Student: How does a nanobody grip a largely helical surface where greasy side chains lie among charged and polar ones? That is the problem posed by our target, a YlxR domain-containing protein from Micrococcales.

The target sequence is: MSEAAPAGPVRMCVGCRGRDARSTLLRVVVIAREGSPSLVIDRARCLPGRGAWVHARVECVDLAVRRKAFGRALRATIGLDPAEVREQIVKLAVQEQLDTGAEGVGR

The starting nanobody is: QVQLQESGGGLVQAGGSLRLSCAASGSGFIITLAGWYRQAPGKQRELVAVIADSYGKYADSVKGRFTISRDNAKNTVYLQMDSLRPEDTAVYYCNAGGIGSGGRDYWGQGTQVTVSS

The predicted pose of the binder on its target:
């Protein structure tokens, strides 16, 4: 088991359980939306409350969903619907691969 | 171990069609993100198309002509290639990652597509 020296704060991905620099992870929080709790990605890292961290990778969000990790990490007492967060991560992962490929190999 | 196997390449006349397949094998491996890349002789490998779920995106050079899709039951990704042009001639590679990959992406060995004028 190797340990990397952190360049800044380190967090654990709730999907794969891997530790990584906070800068490489997405923060997910619960907000009130139309009176109901909703999971959202906190891109600007400005939303109050407890956050859960996850890689912007489809397998990580899928593992987190299957393991009900968002509810556990965010201390939720009722189920949270991860569908919107998952959809956004799917789109981010696809777009990142497209952007890398459009700029050419070797980036 | 995870293996990706491409098939469906061949020789086709310009304007024709081919369908490439990329079948994944390996205990516990389930594709979540996959892409098709191509490499012509003397050129760098380039992205052609990428898919997760039913959400697919394409390089500008193939938009409207190529369609990426997947079959979850078969753990297989497809590239339907229509209106083929000689400049589509290349070795086509499948790249995929997913559940059970240990955070790794895998590559197939490639399948040759040759488009004659």
């Amino acid at each position: 088991m190797s340990e990397a020296a952190p360049a800044g704060p380190v967090r654990m991905c709730v999907g794969c359980r891997g530790r990584d620099a906070r800068s490489t992870l997405l923060r997910v929080v619960v907000i009130a939306r139309e009176g109901s709790p909703s999971l959202v990605i906190d891109r600007a890292r400005c939303l109050p409350g407890r956050g859960a961290w996850v890689h912007a990778r489809v397998e990580c969000v899928d593992l987190a969903v299957r393991r009900k990790a968002f509810g556990r990490a965010l201390r939720a007492t009722i189920g949270l619907d991860p569908a919107e967060v998952r959809e956004q991560i799917v789109k981010l992962a696809v777009q990142e691969q497209l952007d890398t490929g459009a700029e050419g190999v070797g980036r | 171990q995870v293996q990706l196997q491409e098939s469906g390449g061949g020789l086709v006349q310009a304007g024709g069609s081919l369908r490439l397949s990329c079948a994944a094998s390996g205990s516990g491996f389930i594709i979540t993100l996959a892409g098709w890349y191509r490499q012509a002789p003397g050129k760098q490998r380039e992205l052609v198309a990428v898919i997760a779920d039913s959400y697919g995106k394409y390089a500008d050079s193939v938009k409207g002509r190529f369609t990426i899709s997947r079959d979850n039951a078969k753990n297989t990704v497809y590239l339907q290639m229509d209106s083929l042009r000689p400049e589509d001639t290349a070795v086509y590679y499948c790249n995929a990652g997913g559940i059970g990959s240990g955070g790794r992406d895998y590559w197939g060995q490639g399948t040759q597509v040759t488009v004659s004028s």

Tutor: It has to cover the nonpolar atoms while leaving polar groups with partners or water. All structures and binding outcomes here are computed, not measured. Numbering is sequential along each chain, with no antibody scheme, and each step is compared with the reference, the best design so far.

Student: Does T32D/D53N cost us anything in binding?

Tutor: Yes, a large loss is predicted. In the reference, T32 in CDR1 rests against target V58 and E59, and D53 in CDR2 forms a salt bridge with target R86. The variant has no reliable placement. Putting an acid beside E59 and neutralizing the partner of R86 could both hurt, but this step cannot separate them.

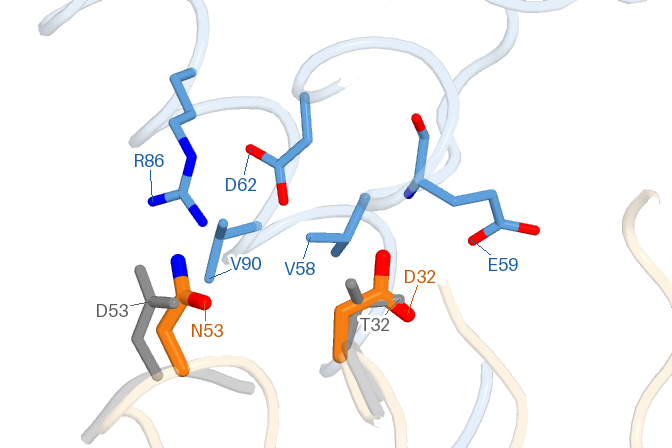
T32D/D53N overlaid on the reference pose, with old side chains gray, new ones orange, and target residues including V58, E59 and R86 blue. Here and below, any dashes link polar atoms that lie close in one sampled model; the text counts only contacts that most of the models share.

Student: Would L33F help or hurt the interaction?

Tutor: It is predicted to hurt badly. L33 in CDR1 lies against target A93 and V94, and with phenylalanine no convincing complex emerges. The rigid ring may be too bulky for that spot.

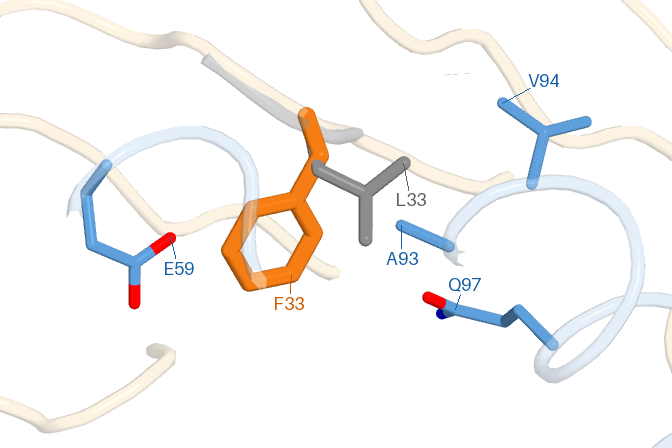
L33F overlaid on the reference pose, with target A93, V94 and Q97.

Student: Is G97R expected to increase affinity?

Tutor: Yes, an increase is expected, and this becomes the reference. The CDR3 glycine has no steady contact, whereas arginine reaches target E59, and binder L33 gains contact with target Q97. Meeting the acid plausibly outweighs approaching the positive charge of target R57.

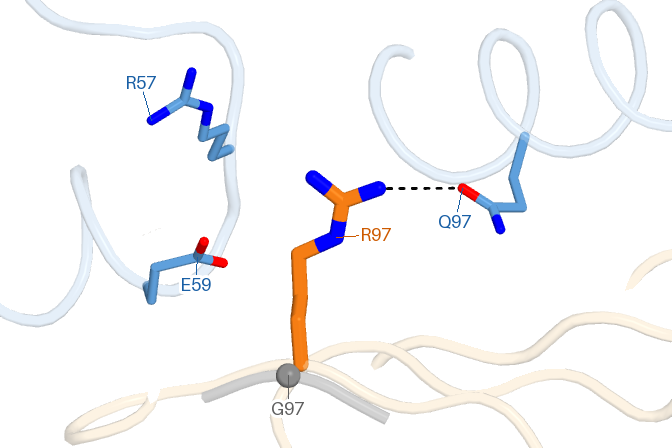
G97R with target R57, E59 and Q97.

Student: Explain what D105P does to binding.

Tutor: It enhances predicted binding and is carried forward. The CDR3 aspartate only grazes target Q97, and proline makes no lasting contact, so contacts don't explain the gain. Proline might restrain the loop in a useful shape.

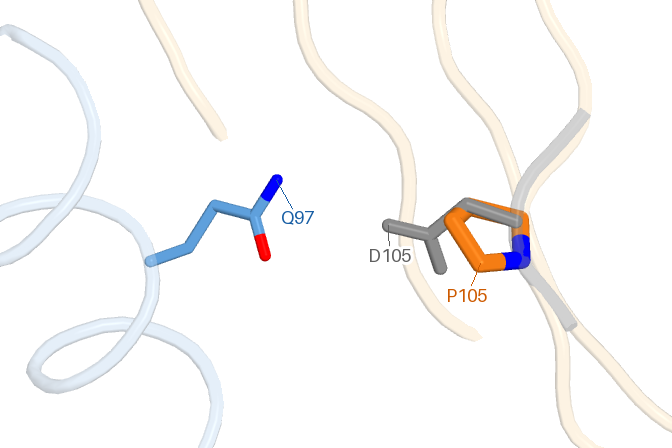
D105P with target Q97.

Student: I'm deciding whether to order N95Y. Does it bind better or worse than the reference?

Tutor: Neither, it is predicted to be about the same, so the reference stays. At the base of CDR3, tyrosine turns a faint touch on target Q97 into real packing, while framework L47 loses contact with target G101. The two may offset each other.

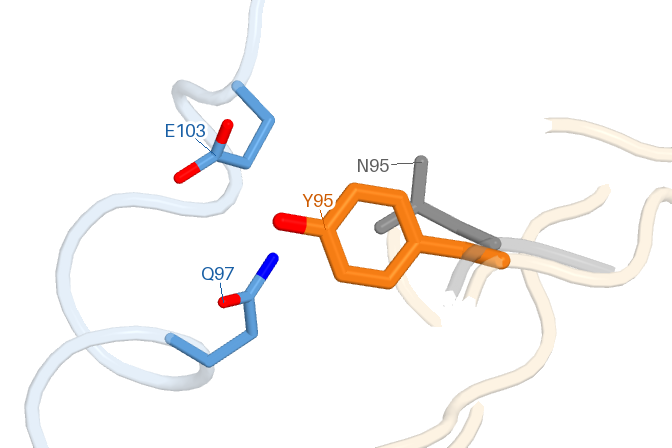
N95Y with target Q97 and E103.

Student: What is your verdict on A52G: a help, a hindrance, or neither?

Tutor: A major hindrance, by prediction. A52 in CDR2 only brushes target V58, V90 and V94, yet the variant cannot be placed with confidence. Such light contacts hardly explain that; perhaps glycine loosens the loop that presents binder D53 and Y55.

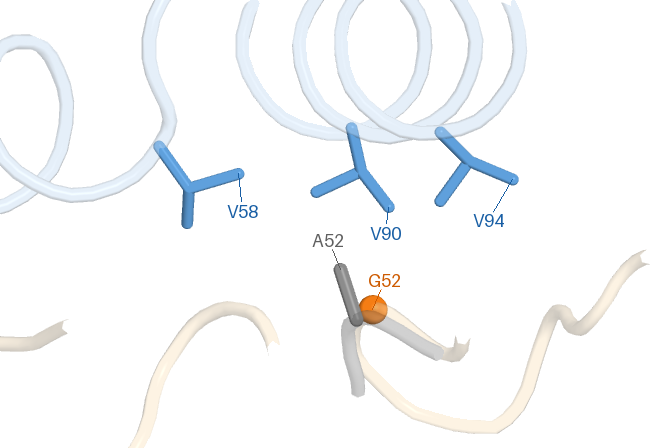
A52G with target V58, V90 and V94.

Student: Does L33F/D53G cost us any binding?

Tutor: Yes, predicted binding falls sharply. Binder L33 normally meets target A93, V94 and Q97, and D53 pairs with target R86, but this variant finds no dependable pose. L33F alone already does that, so we cannot tell what D53G adds.

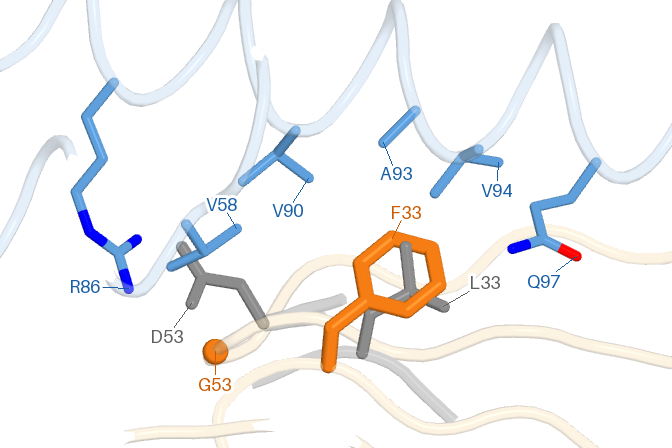
L33F/D53G with target R86, A93, V94 and Q97.

Student: Would D53Y help or hurt?

Tutor: It hurts in the prediction. Tyrosine lies against target V58, R86 and V90 and hydrogen-bonds to target D62, but gives up the salt bridge to R86. Those extra contacts apparently cannot replace a compact charge pair.

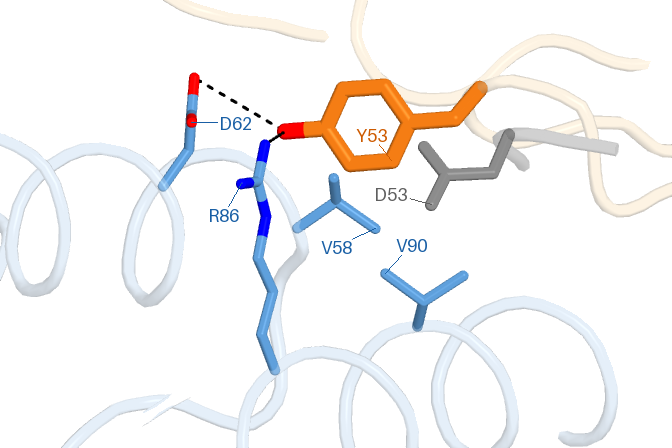
D53Y with target V58, D62, R86 and V90.

Student: Should we expect G98A to raise affinity?

Tutor: No, a decrease is expected. Either residue at this CDR3 position just skims target E59, but the neighbors change. Binder R97 loses the salt bridge it makes to E59 in the current reference and moves away from target R57, and binder I99 loses its packing on E59. Glycine may permit a loop shape that alanine disfavors.

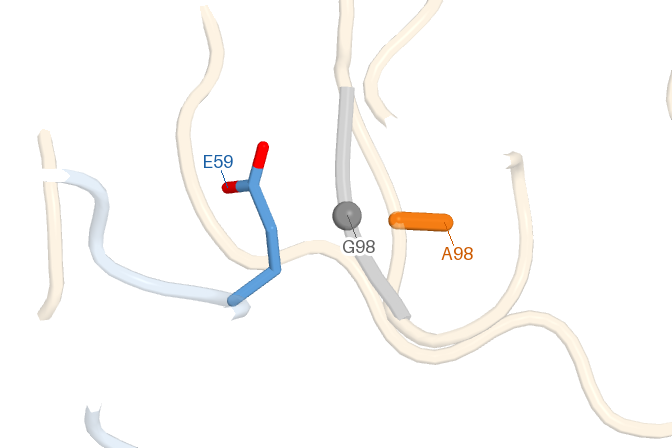
G98A with target E59.

Student: Explain what G98E does.

Tutor: It severely impairs modelled binding. Where glycine makes a marginal contact, glutamate brings a negative charge near target E59. Binder T32 loses its packing on target V58 and E59 and its hydrogen bond to E59, although binder L47, D53 and K57 gain contacts. Repulsion probably compounds the cost of replacing glycine.

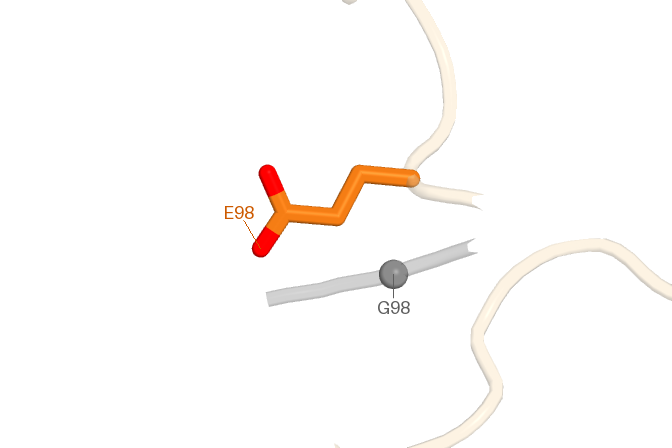
G98E, with the reference binder overlaid on the variant's pose.

Student: If I order L33V/R97K, should it bind better or worse than the reference?

Tutor: Far worse, the prediction says. Valine touches target V58 in place of leucine's A93, V94 and Q97. Lysine keeps the positive charge but not the salt bridge to target E59, and scarcely reaches target Q97. Binder V50 and K57 pick up target L98, evidently without compensating. Both new side chains are shorter, and either could be responsible.

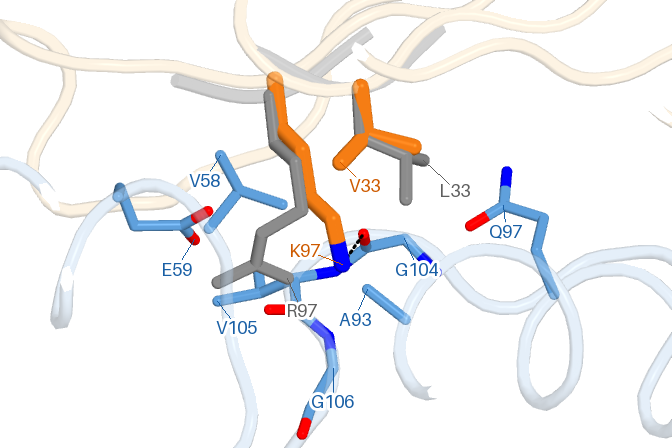
L33V/R97K with target V58, E59, A93 and Q97.

Student: Is V50Q a help, a hindrance, or neither?

Tutor: A large predicted hindrance. V50 in CDR2 sits against target Q97, and with glutamine the binding pose becomes uncertain. A longer, polar side chain may be hard to bury where a compact nonpolar one fits.

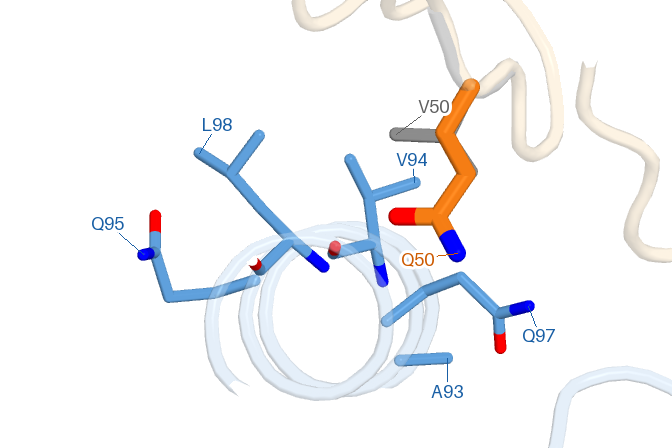
V50Q overlaid on the reference pose, with target V94, Q97 and L98.

Student: Does R97Q cost us anything?

Tutor: No, predicted binding holds about level, and the reference keeps arginine. The new glutamine hydrogen-bonds to target E59, replacing the salt bridge and packing, and puts no like charge beside target R57. This suggests that engaging E59 matters more than carrying a positive charge.

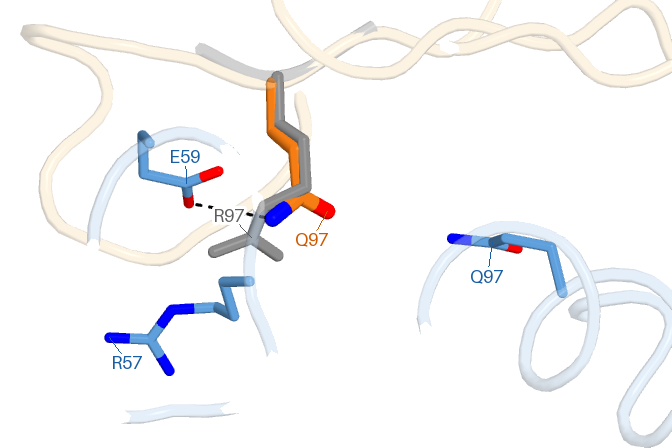
Binder R97Q with target R57, E59 and Q97.

Student: Would D53E help or hurt the interaction?

Tutor: It is predicted to hurt. Glutamate keeps the salt bridge to target R86 and adds packing on R86 and V90, but binder L33 loses target A93 and Q97. The extra methylene may nudge the binder out of register, so length seems to count as well as charge.

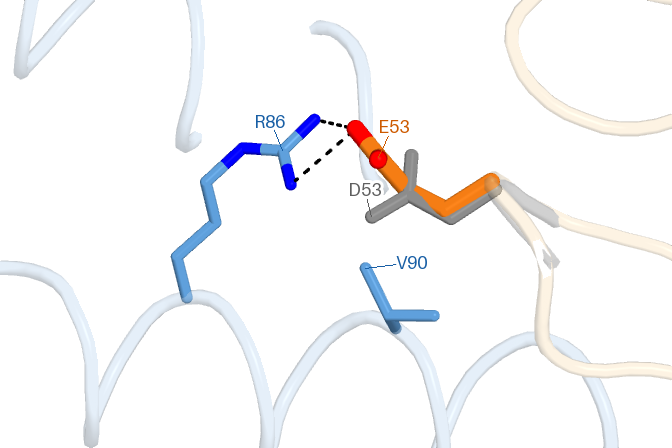
D53E with target R86 and V90.

Student: Is L33S/Y55W expected to increase affinity?

Tutor: No, a large decrease is expected. Serine only grazes target A93 and Q97, and tryptophan in CDR2 keeps tyrosine's contacts with target V90 and V94 but loses K91. The binder shifts: its T32 trades target V58 and the E59 hydrogen bond for target R57, its L47 leaves target L98, and its G35 and Y37 gain hydrogen bonds to target Q97. Neither edit is tested alone, so the blame cannot be divided.

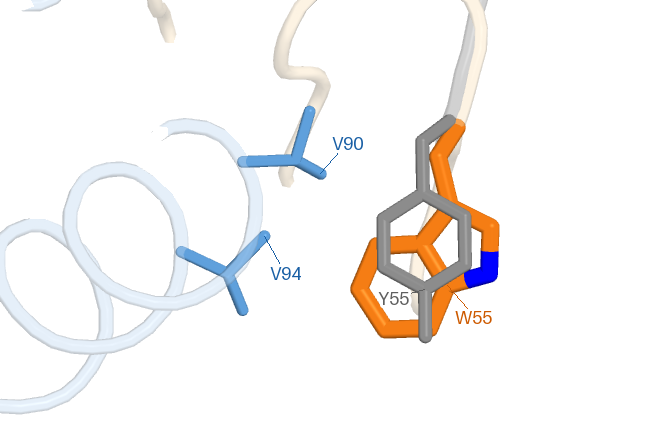
Y55W with target V90 and V94, the reference binder overlaid on the variant's pose.

Student: Explain what N95Y/S101G does to binding.

Tutor: It enhances predicted binding and becomes the reference. Where asparagine hardly reaches target Q97, tyrosine now both packs against it and hydrogen-bonds to it. Binder position 101, in CDR3, has no steady contact before or after. Since N95Y alone changes little, S101G appears to contribute, perhaps by letting the loop settle, but we cannot say whether it needs the tyrosine.

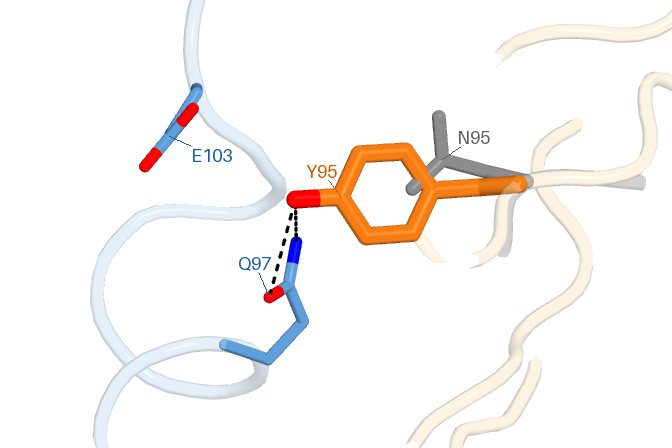
N95Y with target Q97 and E103.

Student: I'm considering L33D. Does it bind better or worse than the reference?

Tutor: Worse; predicted binding drops steeply. Leucine covers target A93 and V94, whereas aspartate merely brushes target V58. Target E59 also loses its hydrogen bond from binder T32, its salt bridge from R97 and its packing from I99. A charge probably suits this nonpolar patch poorly, with effects that spread across the interface.

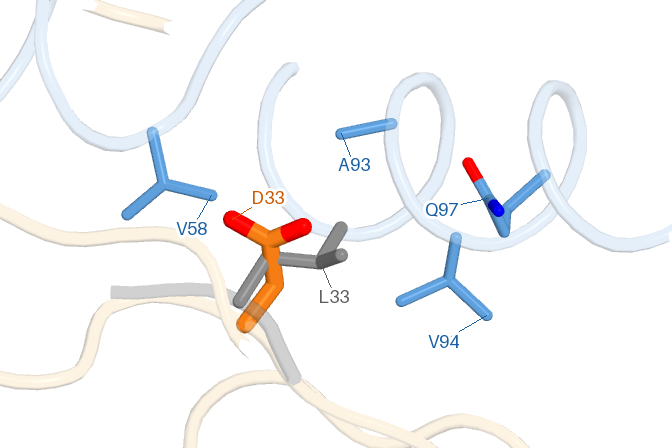
L33D with target V58, A93, V94 and Q97.

Student: Which design is best overall?

Tutor: The one carrying N95Y/G97R/S101G/D105P. It is predicted to bind far better than the start, and its modelled interface is confident.

Its sequence is: QVQLQESGGGLVQAGGSLRLSCAASGSGFIITLAGWYRQAPGKQRELVAVIADSYGKYADSVKGRFTISRDNAKNTVYLQMDSLRPEDTAVYYCYARGIGGGGRPYWGQGTQVTVSS

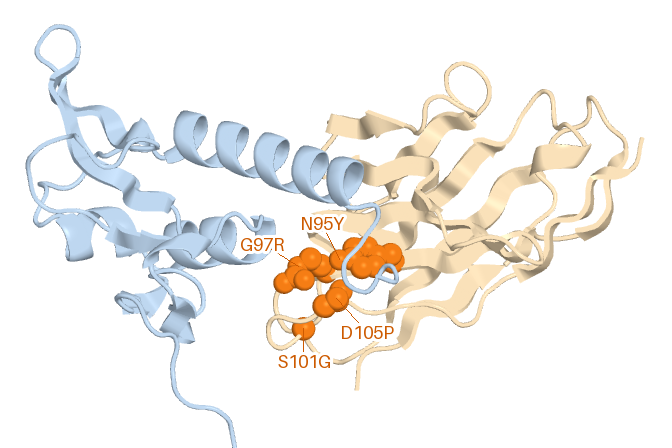
The final complex, with the target pale blue, the binder pale orange, and the side chains changed by N95Y/G97R/S101G/D105P as orange spheres.

Student: So what does this target want from a binder?

Tutor: The predictions favor closely fitted packing along the target helix from V90 to L98. Binder L33 covers A93 and V94, Y55 covers V90, K91 and V94, and L47 and V50 meet target Q97, which also takes hydrogen bonds from binder Y37 and Y95. Beside that patch, target R86 is best served by a short acid at binder position 53. Target E59 is held by binder T32, I99 and a long hydrogen-bond donor at 97, either arginine or glutamine. The predictions also favor binder A52, G98, P105 and, alongside Y95, G101, possibly for loop shape.

They argue against replacing binder L33, since every variant that does so fares far worse. They also disfavor glutamine at 50, glycine at 52, a longer or uncharged residue at 53, and adding a side chain at 98, especially an acid that approaches target E59.